# Mutating an antibody Fv against a Flavobacteriaceae sorting domain

The starting design is an antibody Fv set across a loop and the neighbouring strands of its target, a secretion system C-terminal sorting domain-containing protein from Flavobacteriaceae. Everything said here about structures and binding comes from computational prediction rather than measurement.

Target: MIFSGTLGTNTQSESQFAVYPNPASKGYVNITSKVAGAKNVSIFDVLGKQVVKTTLIGDRLDISKLNSGVYIVKIEQGKTSTTKKLVVK

Starting design: VH: QVQLVQSGGEVKKPGASVKVSCKASGYTYDVYYVSWVRQAPGQGLEWMGWIIVELDITNYEQKFQGRVTMTTDTSTGTAYMELRSLTSDDTAVYYCARGKGNDNNLLEQRLMKVWGQGTTVTVSS VL: DIQLTQSPDSLAVSLGERATINCKSSQSLYDSDYGVNDLAWYQQKPGQPPKLLIYWASTRASGVPDRFSGSGSGTDFTLTISSLQAEDVAVYYCQQLPTISLTFGGGTKVDIK

Modelled complex:
Amino acid sequence: MIFSGTLGTNTQSESQFAVYPNPASKGYVNITSKVAGAKNVSIFDVLGKQVVKTTLIGDRLDISKLNSGVYIVKIEQGKTSTTKKLVVK
Amino acid sequence: QVQLVQSGGEVKKPGASVKVSCKASGYTYDVYYVSWVRQAPGQGLEWMGWIIVELDITNYEQKFQGRVTMTTDTSTGTAYMELRSLTSDDTAVYYCARGKGNDNNLLEQRLMKVWGQGTTVTVSS
Amino acid sequence: DIQLTQSPDSLAVSLGERATINCKSSQSLYDSDYGVNDLAWYQQKPGQPPKLLIYWASTRASGVPDRFSGSGSGTDFTLTISSLQAEDVAVYYCQQLPTISLTFGGGTKVDIK
Repeated sequence: MIFSGTLGTNTQSESQFAVYPNPASKGYVNITSKVAGAKNVSIFDVLGKQVVKTTLIGDRLDISKLNSGVYIVKIEQGKTSTTKKLVVK
Repeated sequence: QVQLVQSGGEVKKPGASVKVSCKASGYTYDVYYVSWVRQAPGQGLEWMGWIIVELDITNYEQKFQGRVTMTTDTSTGTAYMELRSLTSDDTAVYYCARGKGNDNNLLEQRLMKVWGQGTTVTVSS
Repeated sequence: DIQLTQSPDSLAVSLGERATINCKSSQSLYDSDYGVNDLAWYQQKPGQPPKLLIYWASTRASGVPDRFSGSGSGTDFTLTISSLQAEDVAVYYCQQLPTISLTFGGGTKVDIK
């Protein structure tokens, strides 16, 4: 994103979403939000290929099928979108 | 409309370093790849590496590993490529390039849809 | 590493005639997860940065005239300019994308005969 970084309604907001543990070593992560409700979660490898796409109702996401490596997690809820780095061990 | 504007040309001596900037203007998306590509005089395009903005995830072509550092400054919307230990073989035009479009399809973001104007780096004794 | 070999290195084509450029990959560029051949074509006019023409082997980028088309699959790909115009004089490059290294072919220079 960037850029001449002006913003729309999309915020780079760690404050709305959290992803933990990171690094993840036990085959799952928790993705939480300050706002109740479902979250749309996509995880991509560094080639940009989508390896997970789900609507997450609770907080716990199974990632046991992911190989060790660095991933890109996109989380969308309502008009808010956040992208985070995830390290899987 | 995203536009990429690069820093001006530079003349360097062998052994020096160069840091080329690439500033994005216009609306930007959360995450996208910025690639760096160079072209020596009369030669083809040579991909050097990419960085994923906001996340600082990098991948460098093997021949540049150890000599190149790609970074970003998200507060200014600027990507940087620093190439160290220059030789005359590094004389080239250096381009930054990135994708455009929907953030939910990162495969398209690796496409080089938007290019900077190029920065000529001349390495001579 | 995937090597891309373009042919010919250069060609001259009369205005209004068909130009055909080939790109051969040392490995398949087919991505079975997405069902696409992940190869792109770029045009570079003298003194200008490259411009994306085709991606996924056959999908025309926005604003690219219909006379440009891409075809092929696996390891063998073709860029066709069905009726060469004066503004099409350029060097054309293929690029492989299914790996983390986004390497280019060596280029094909197209001139007016």

H: and L: mark the heavy and light chains, and unprefixed residues belong to the target. Numbering is sequential along each chain.

The target loop presents V46, L47, G48, K49 and Q50 to both chains. On the strands, H:I52, H:L55, H:I57 and H:L106 cover a patch including F44, V70, I72 and T83. Each round is compared with the reference, meaning the best design so far.

## 1. L:D38Y

L:D38, in CDR-L1, has no steady target contact. Tyrosine here is predicted to boost binding and joins the reference. The ring grazes K49, the pose shifts, and the L:D33 salt bridge to K49 disappears. An aromatic ring may suit the lysine's hydrocarbon stem, though so light a contact hardly explains the gain.

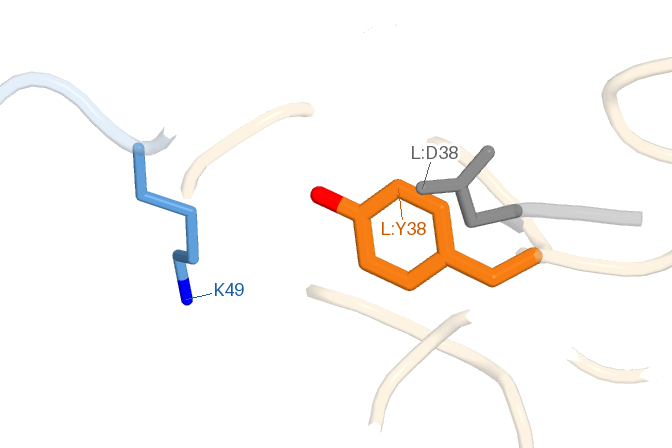
L:D38Y beside K49, with the old side chain gray, the new one orange and target residues blue. Here and below, any dashes link polar atoms that lie close in one sampled model; the description keeps to bonds found in a majority of the models.

## 2. H:R110Y

H:R110, in CDR-H3, lies against L47. The mutation is predicted to diminish binding sharply. The variant cannot be placed reliably, perhaps because a rigid ring fits poorly where arginine's flexible chain follows the loop.

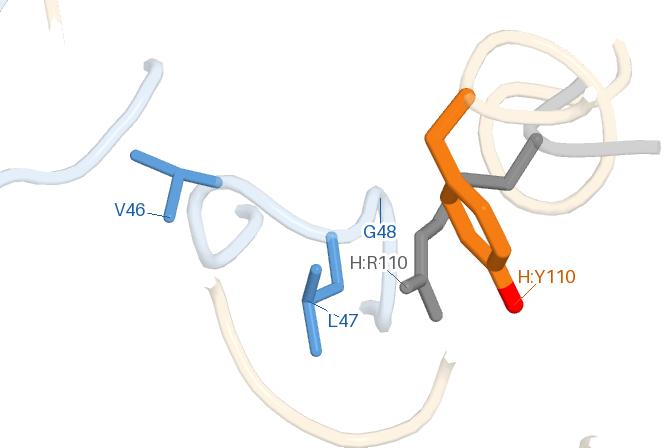
H:R110Y with V46, L47 and G48.

## 3. H:Y33S + L:Y34M

H:Y33 hydrogen-bonds to the V46 backbone, while L:Y34 rests on K49 and hydrogen-bonds to the Q50 backbone. Together, the mutations are predicted to diminish binding.

Serine makes no steady contact, and methionine keeps only K49. The shifted pose restores the L:D33 salt bridge but separates L:I100 from L47. Losing both backbone hydrogen bonds is a plausible cause.

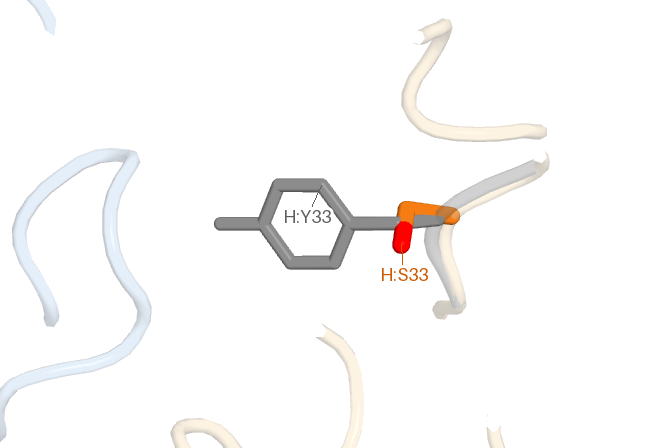
H:Y33S, with the old binder overlaid on the new pose and no target residue close enough to draw.

## 4. H:R110I + L:L102F

H:R110 contacts L47, whereas L:L102 in CDR-L3 has no steady partner. This pair is predicted to diminish binding greatly, and no dependable pose emerges. Given round 2, losing arginine is the natural suspect, but the phenylalanine could contribute.

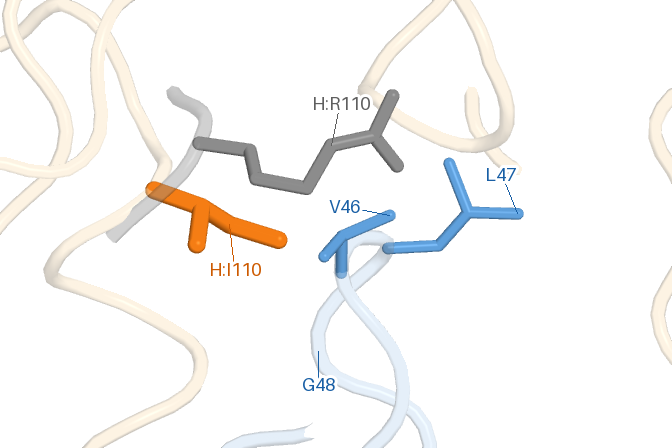
H:R110I with V46, L47 and G48, the variant overlaid on the earlier pose.

## 5. L:Y34D + L:T99W

L:Y34 holds K49 and the Q50 backbone, and L:T99 only brushes L47. The combination is predicted to diminish binding.

Aspartate just skims K49, without a salt bridge, and tryptophan gains no extra hold on L47. L:D33 pairs with K49 again, which apparently cannot make up for the tyrosine's packing and hydrogen bond.

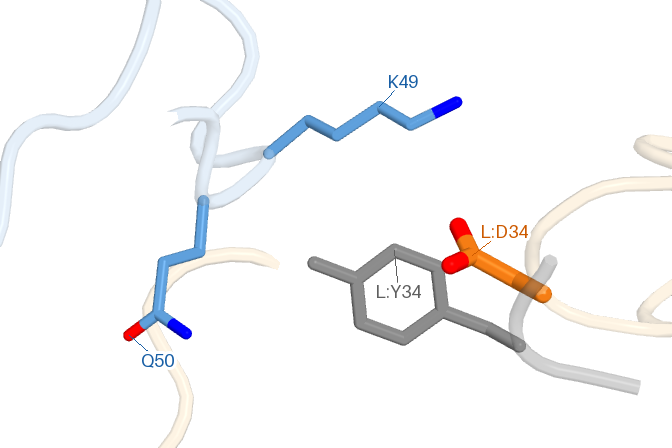
L:Y34D with K49 and Q50.

## 6. L:P98G + L:I100A

In CDR-L3, L:P98 grazes L47 and L:I100 sits against it. Shrinking both is predicted to boost binding, so both enter the reference.

In the shifted pose, glycine lightly touches L47, and alanine both V46 and L47. Less bulk and a freer backbone may let the target loop settle better, though neither mutation can be credited separately.

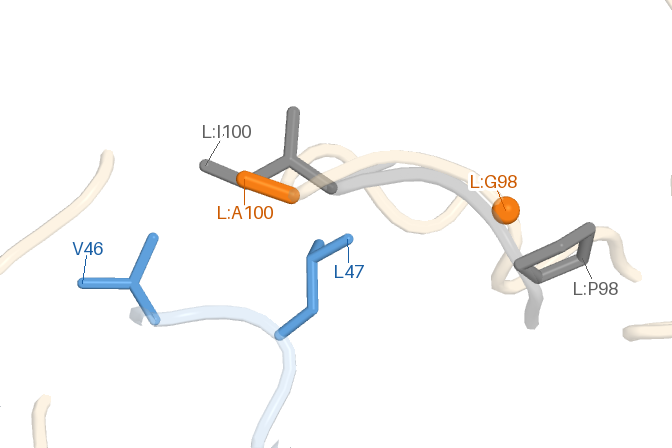
L:P98G and L:I100A with V46 and L47.

## 7. H:L55W + L:Y34F

H:L55, in CDR-H2, nestles against I72, T83 and K84, while L:Y34 engages K49 and Q50. These changes are predicted to diminish binding severely.

Tryptophan additionally reaches K85, and phenylalanine touches K49 and Q50 but cannot form the hydrogen bond. As the pose moves, L:Y38 leans onto K49 and H:I52 leaves I72. Crowding on the strands, the missing hydroxyl, or both could be responsible.

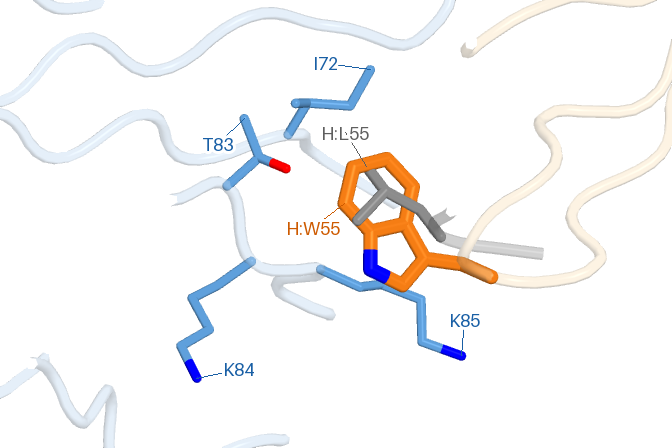
H:L55W with I72, T83, K84 and K85.

## 8. H:Y33I + L:A100T

H:Y33 bonds to the V46 backbone, and L:A100 lightly touches V46 and L47. Here the pair is predicted to diminish binding by a wide margin.

Isoleucine has no steady contact, threonine presses closer to V46 and L47, and the shifted pose takes H:I52 off I72. As in round 3, the lost tyrosine hydrogen bond may matter, although threonine could also crowd the loop.

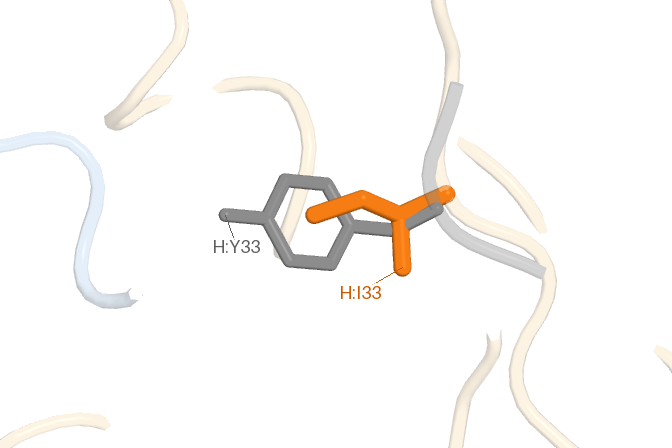
H:Y33I, with the old binder overlaid on the new pose and no target residue near enough to show.

## 9. L:Y38R + L:A100P

L:Y38 skims K49, and L:A100 skims V46 and L47. Replacing both is predicted to diminish binding.

The new arginine hydrogen-bonds to the L47 backbone, while H:R110 loses its own bond to that backbone. Proline lies against V46 and L47, and the shift brings L:D33 back to K49, salt bridge included. One arginine may simply displace the other, leaving the added contacts of little value.

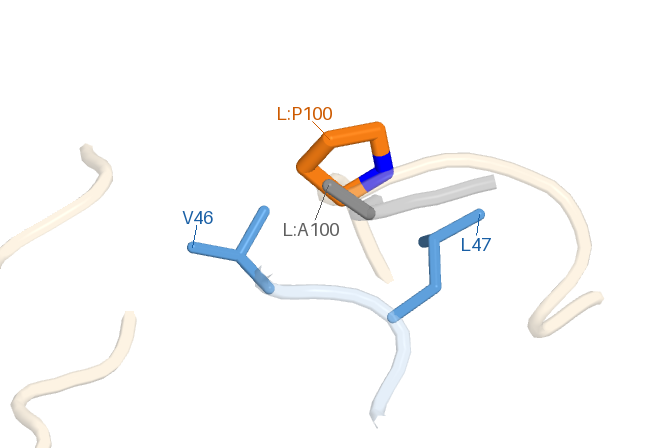
L:A100P with V46 and L47.

## 10. H:V31P

H:V31, in CDR-H1, rests on T83. Proline is predicted to leave binding about unchanged, so valine stays. The pose shifts and proline makes no steady contact, suggesting that this position contributes little.

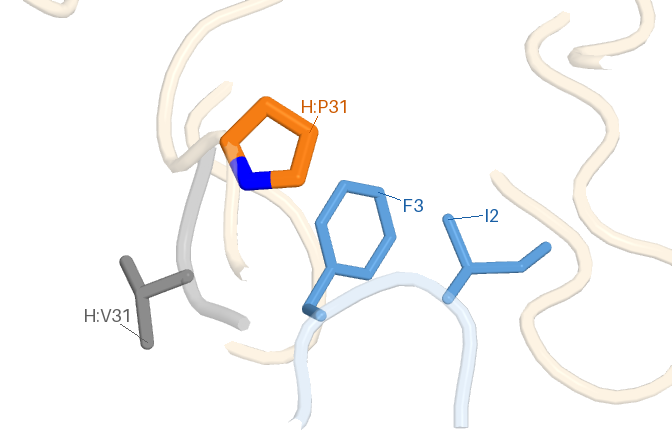
H:V31P with I2 and F3, the old binder overlaid on the new pose.

## 11. H:W50F + H:R110E

H:W50 covers V46, and H:R110 both lies along L47 and bonds to its backbone. The double mutation is predicted to diminish binding drastically, leaving the pose uncertain. Glutamate cannot donate arginine's hydrogen bond and phenylalanine offers less surface than tryptophan, so either may hurt.

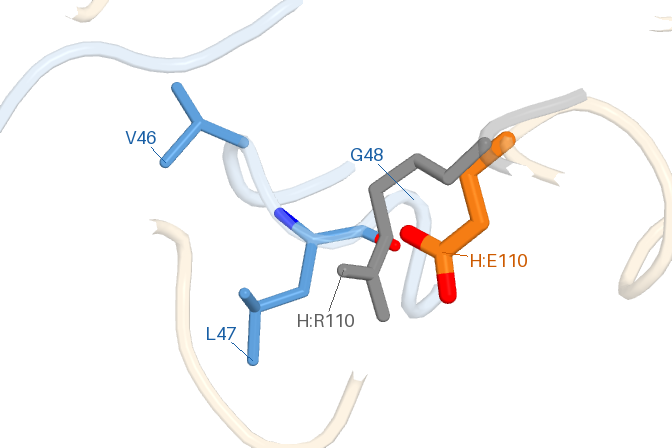
H:R110E with V46, L47 and G48, the variant overlaid on the earlier pose.

## 12. H:L55F + H:D103S

H:L55 meets I72, T83 and K84, while H:D103 in CDR-H3 forms a salt bridge with K74. Swapping both is predicted to diminish binding.

Phenylalanine extends to K85, serine has no steady partner, and L:Y38 settles onto K49 as the pose shifts. The cost could come from the broken salt bridge or the ring's shape.

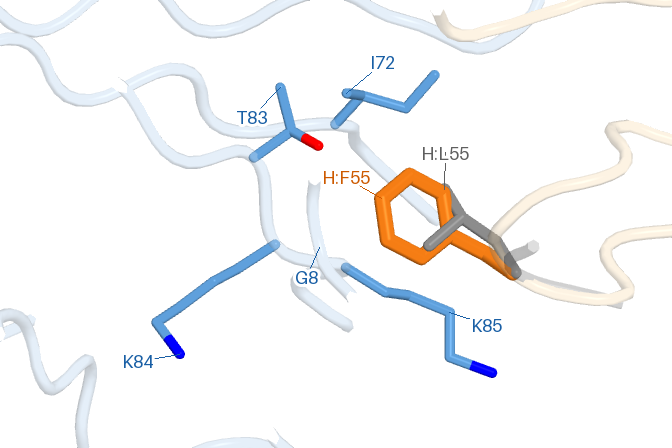
H:L55F with G8, I72, T83, K84 and K85, the old binder overlaid on the new pose.

## 13. H:L55G + H:L107N

H:L55 sits on the strands, and H:L107 lies over G48 and K49. Removing both leucines is predicted to diminish binding steeply. No trustworthy pose remains, plausibly because nonpolar packing is stripped from strands and loop at once.

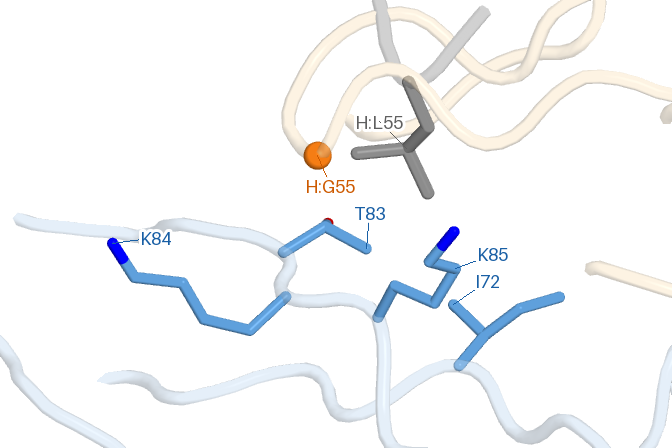
H:L55G with I72, T83, K84 and K85.

## 14. H:L55M

This time H:L55, against I72, T83 and K84, changes alone. Methionine is predicted to diminish binding, despite keeping those contacts and adding K85. All three longer replacements reach K85 without benefit, which suggests that leucine's compact, branched shape matters more than reach.

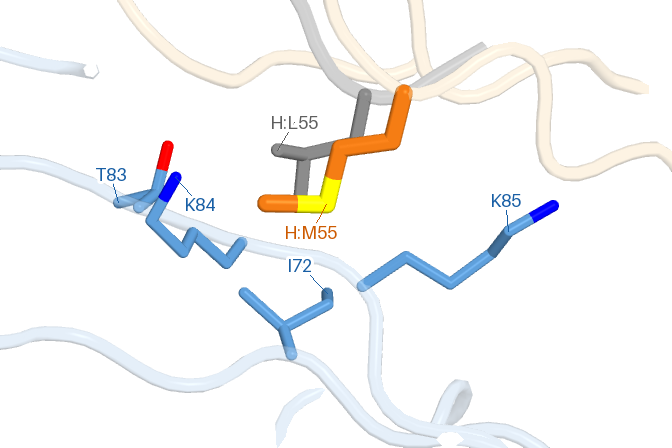
H:L55M with I72, T83, K84 and K85.

## 15. H:L106E + L:A100F

H:L106 fits against F44, G48 and I72, while L:A100 brushes V46 and L47. These substitutions are predicted to diminish binding heavily, and the complex has no reliable arrangement. A charge on that greasy patch is probably costly, and phenylalanine may also obstruct the loop.

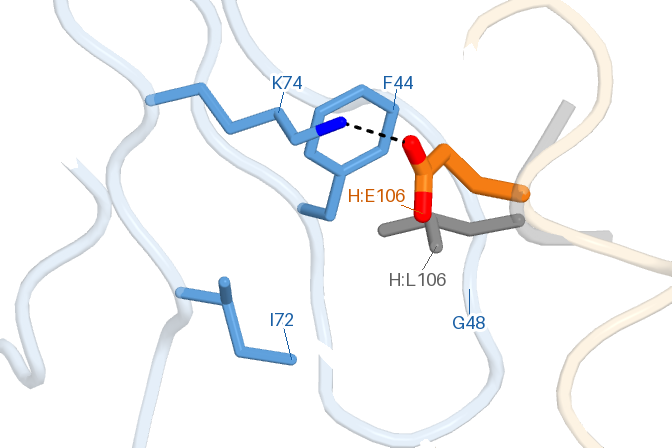
H:L106E with F44, G48, I72 and K74.

## 16. H:N104P + H:Q109R

In CDR-H3, H:N104 grazes K74 and H:Q109 has no steady contact. The pair is predicted to boost binding and becomes the reference.

The pose shifts, but neither new residue touches the target steadily, so contacts do not explain the gain. Proline might help preorganize CDR-H3.

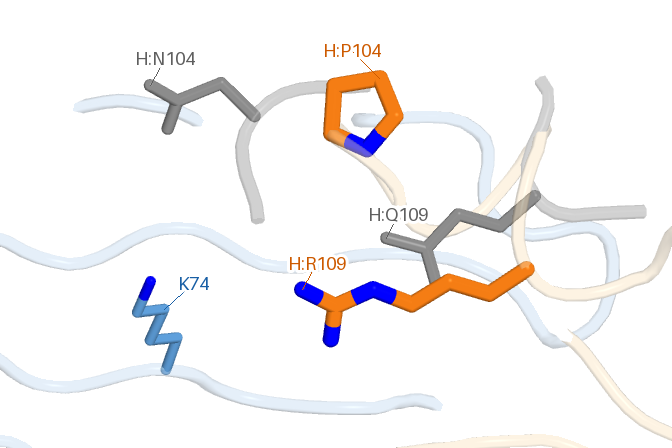
H:N104P and H:Q109R with K74.

## The resulting design

The best design comes from round 16 and carries H:N104P + H:Q109R + L:D38Y + L:P98G + L:I100A. It is predicted to bind far better than the start, with a confidently modelled interface.

Final design: VH: QVQLVQSGGEVKKPGASVKVSCKASGYTYDVYYVSWVRQAPGQGLEWMGWIIVELDITNYEQKFQGRVTMTTDTSTGTAYMELRSLTSDDTAVYYCARGKGNDPNLLERRLMKVWGQGTTVTVSS VL: DIQLTQSPDSLAVSLGERATINCKSSQSLYDSDYGVNYLAWYQQKPGQPPKLLIYWASTRASGVPDRFSGSGSGTDFTLTISSLQAEDVAVYYCQQLGTASLTFGGGTKVDIK

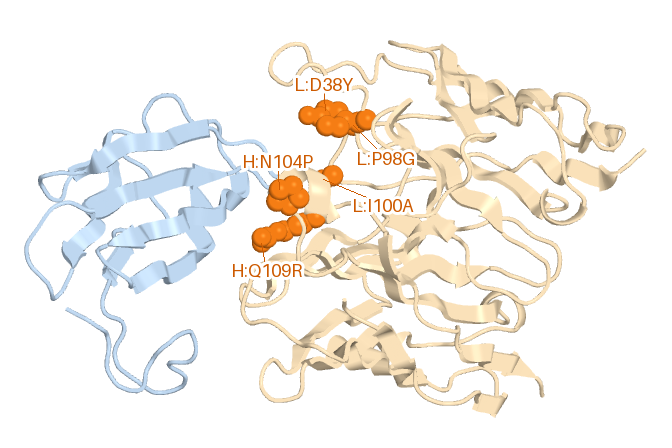
The whole final complex, with the target pale blue, the binder pale orange and side chains differing from the start as orange spheres.

## What this target wants

Along the loop, the predictions favor long side chains that hydrogen-bond to backbone: H:Y33 to V46, H:R110 to L47 and L:Y34 to Q50. H:W50 covers V46, while K49 receives packing from H:L107, L:Y34 and L:Y38 plus a salt bridge from L:D31. Beside V46 and L47, they favor the small pair L:G98 and L:A100.

On the strands, they favor aliphatic residues: H:L55 at I72, T83 and K84, H:I57 at V70 and K85, and H:L106 at F44 and I72.

They argue against replacing H:R110 or H:L55. On evidence from paired mutations only, they also disfavor removing the hydrogen-bonding tyrosines, enlarging L:A100 or putting a charge at H:L106.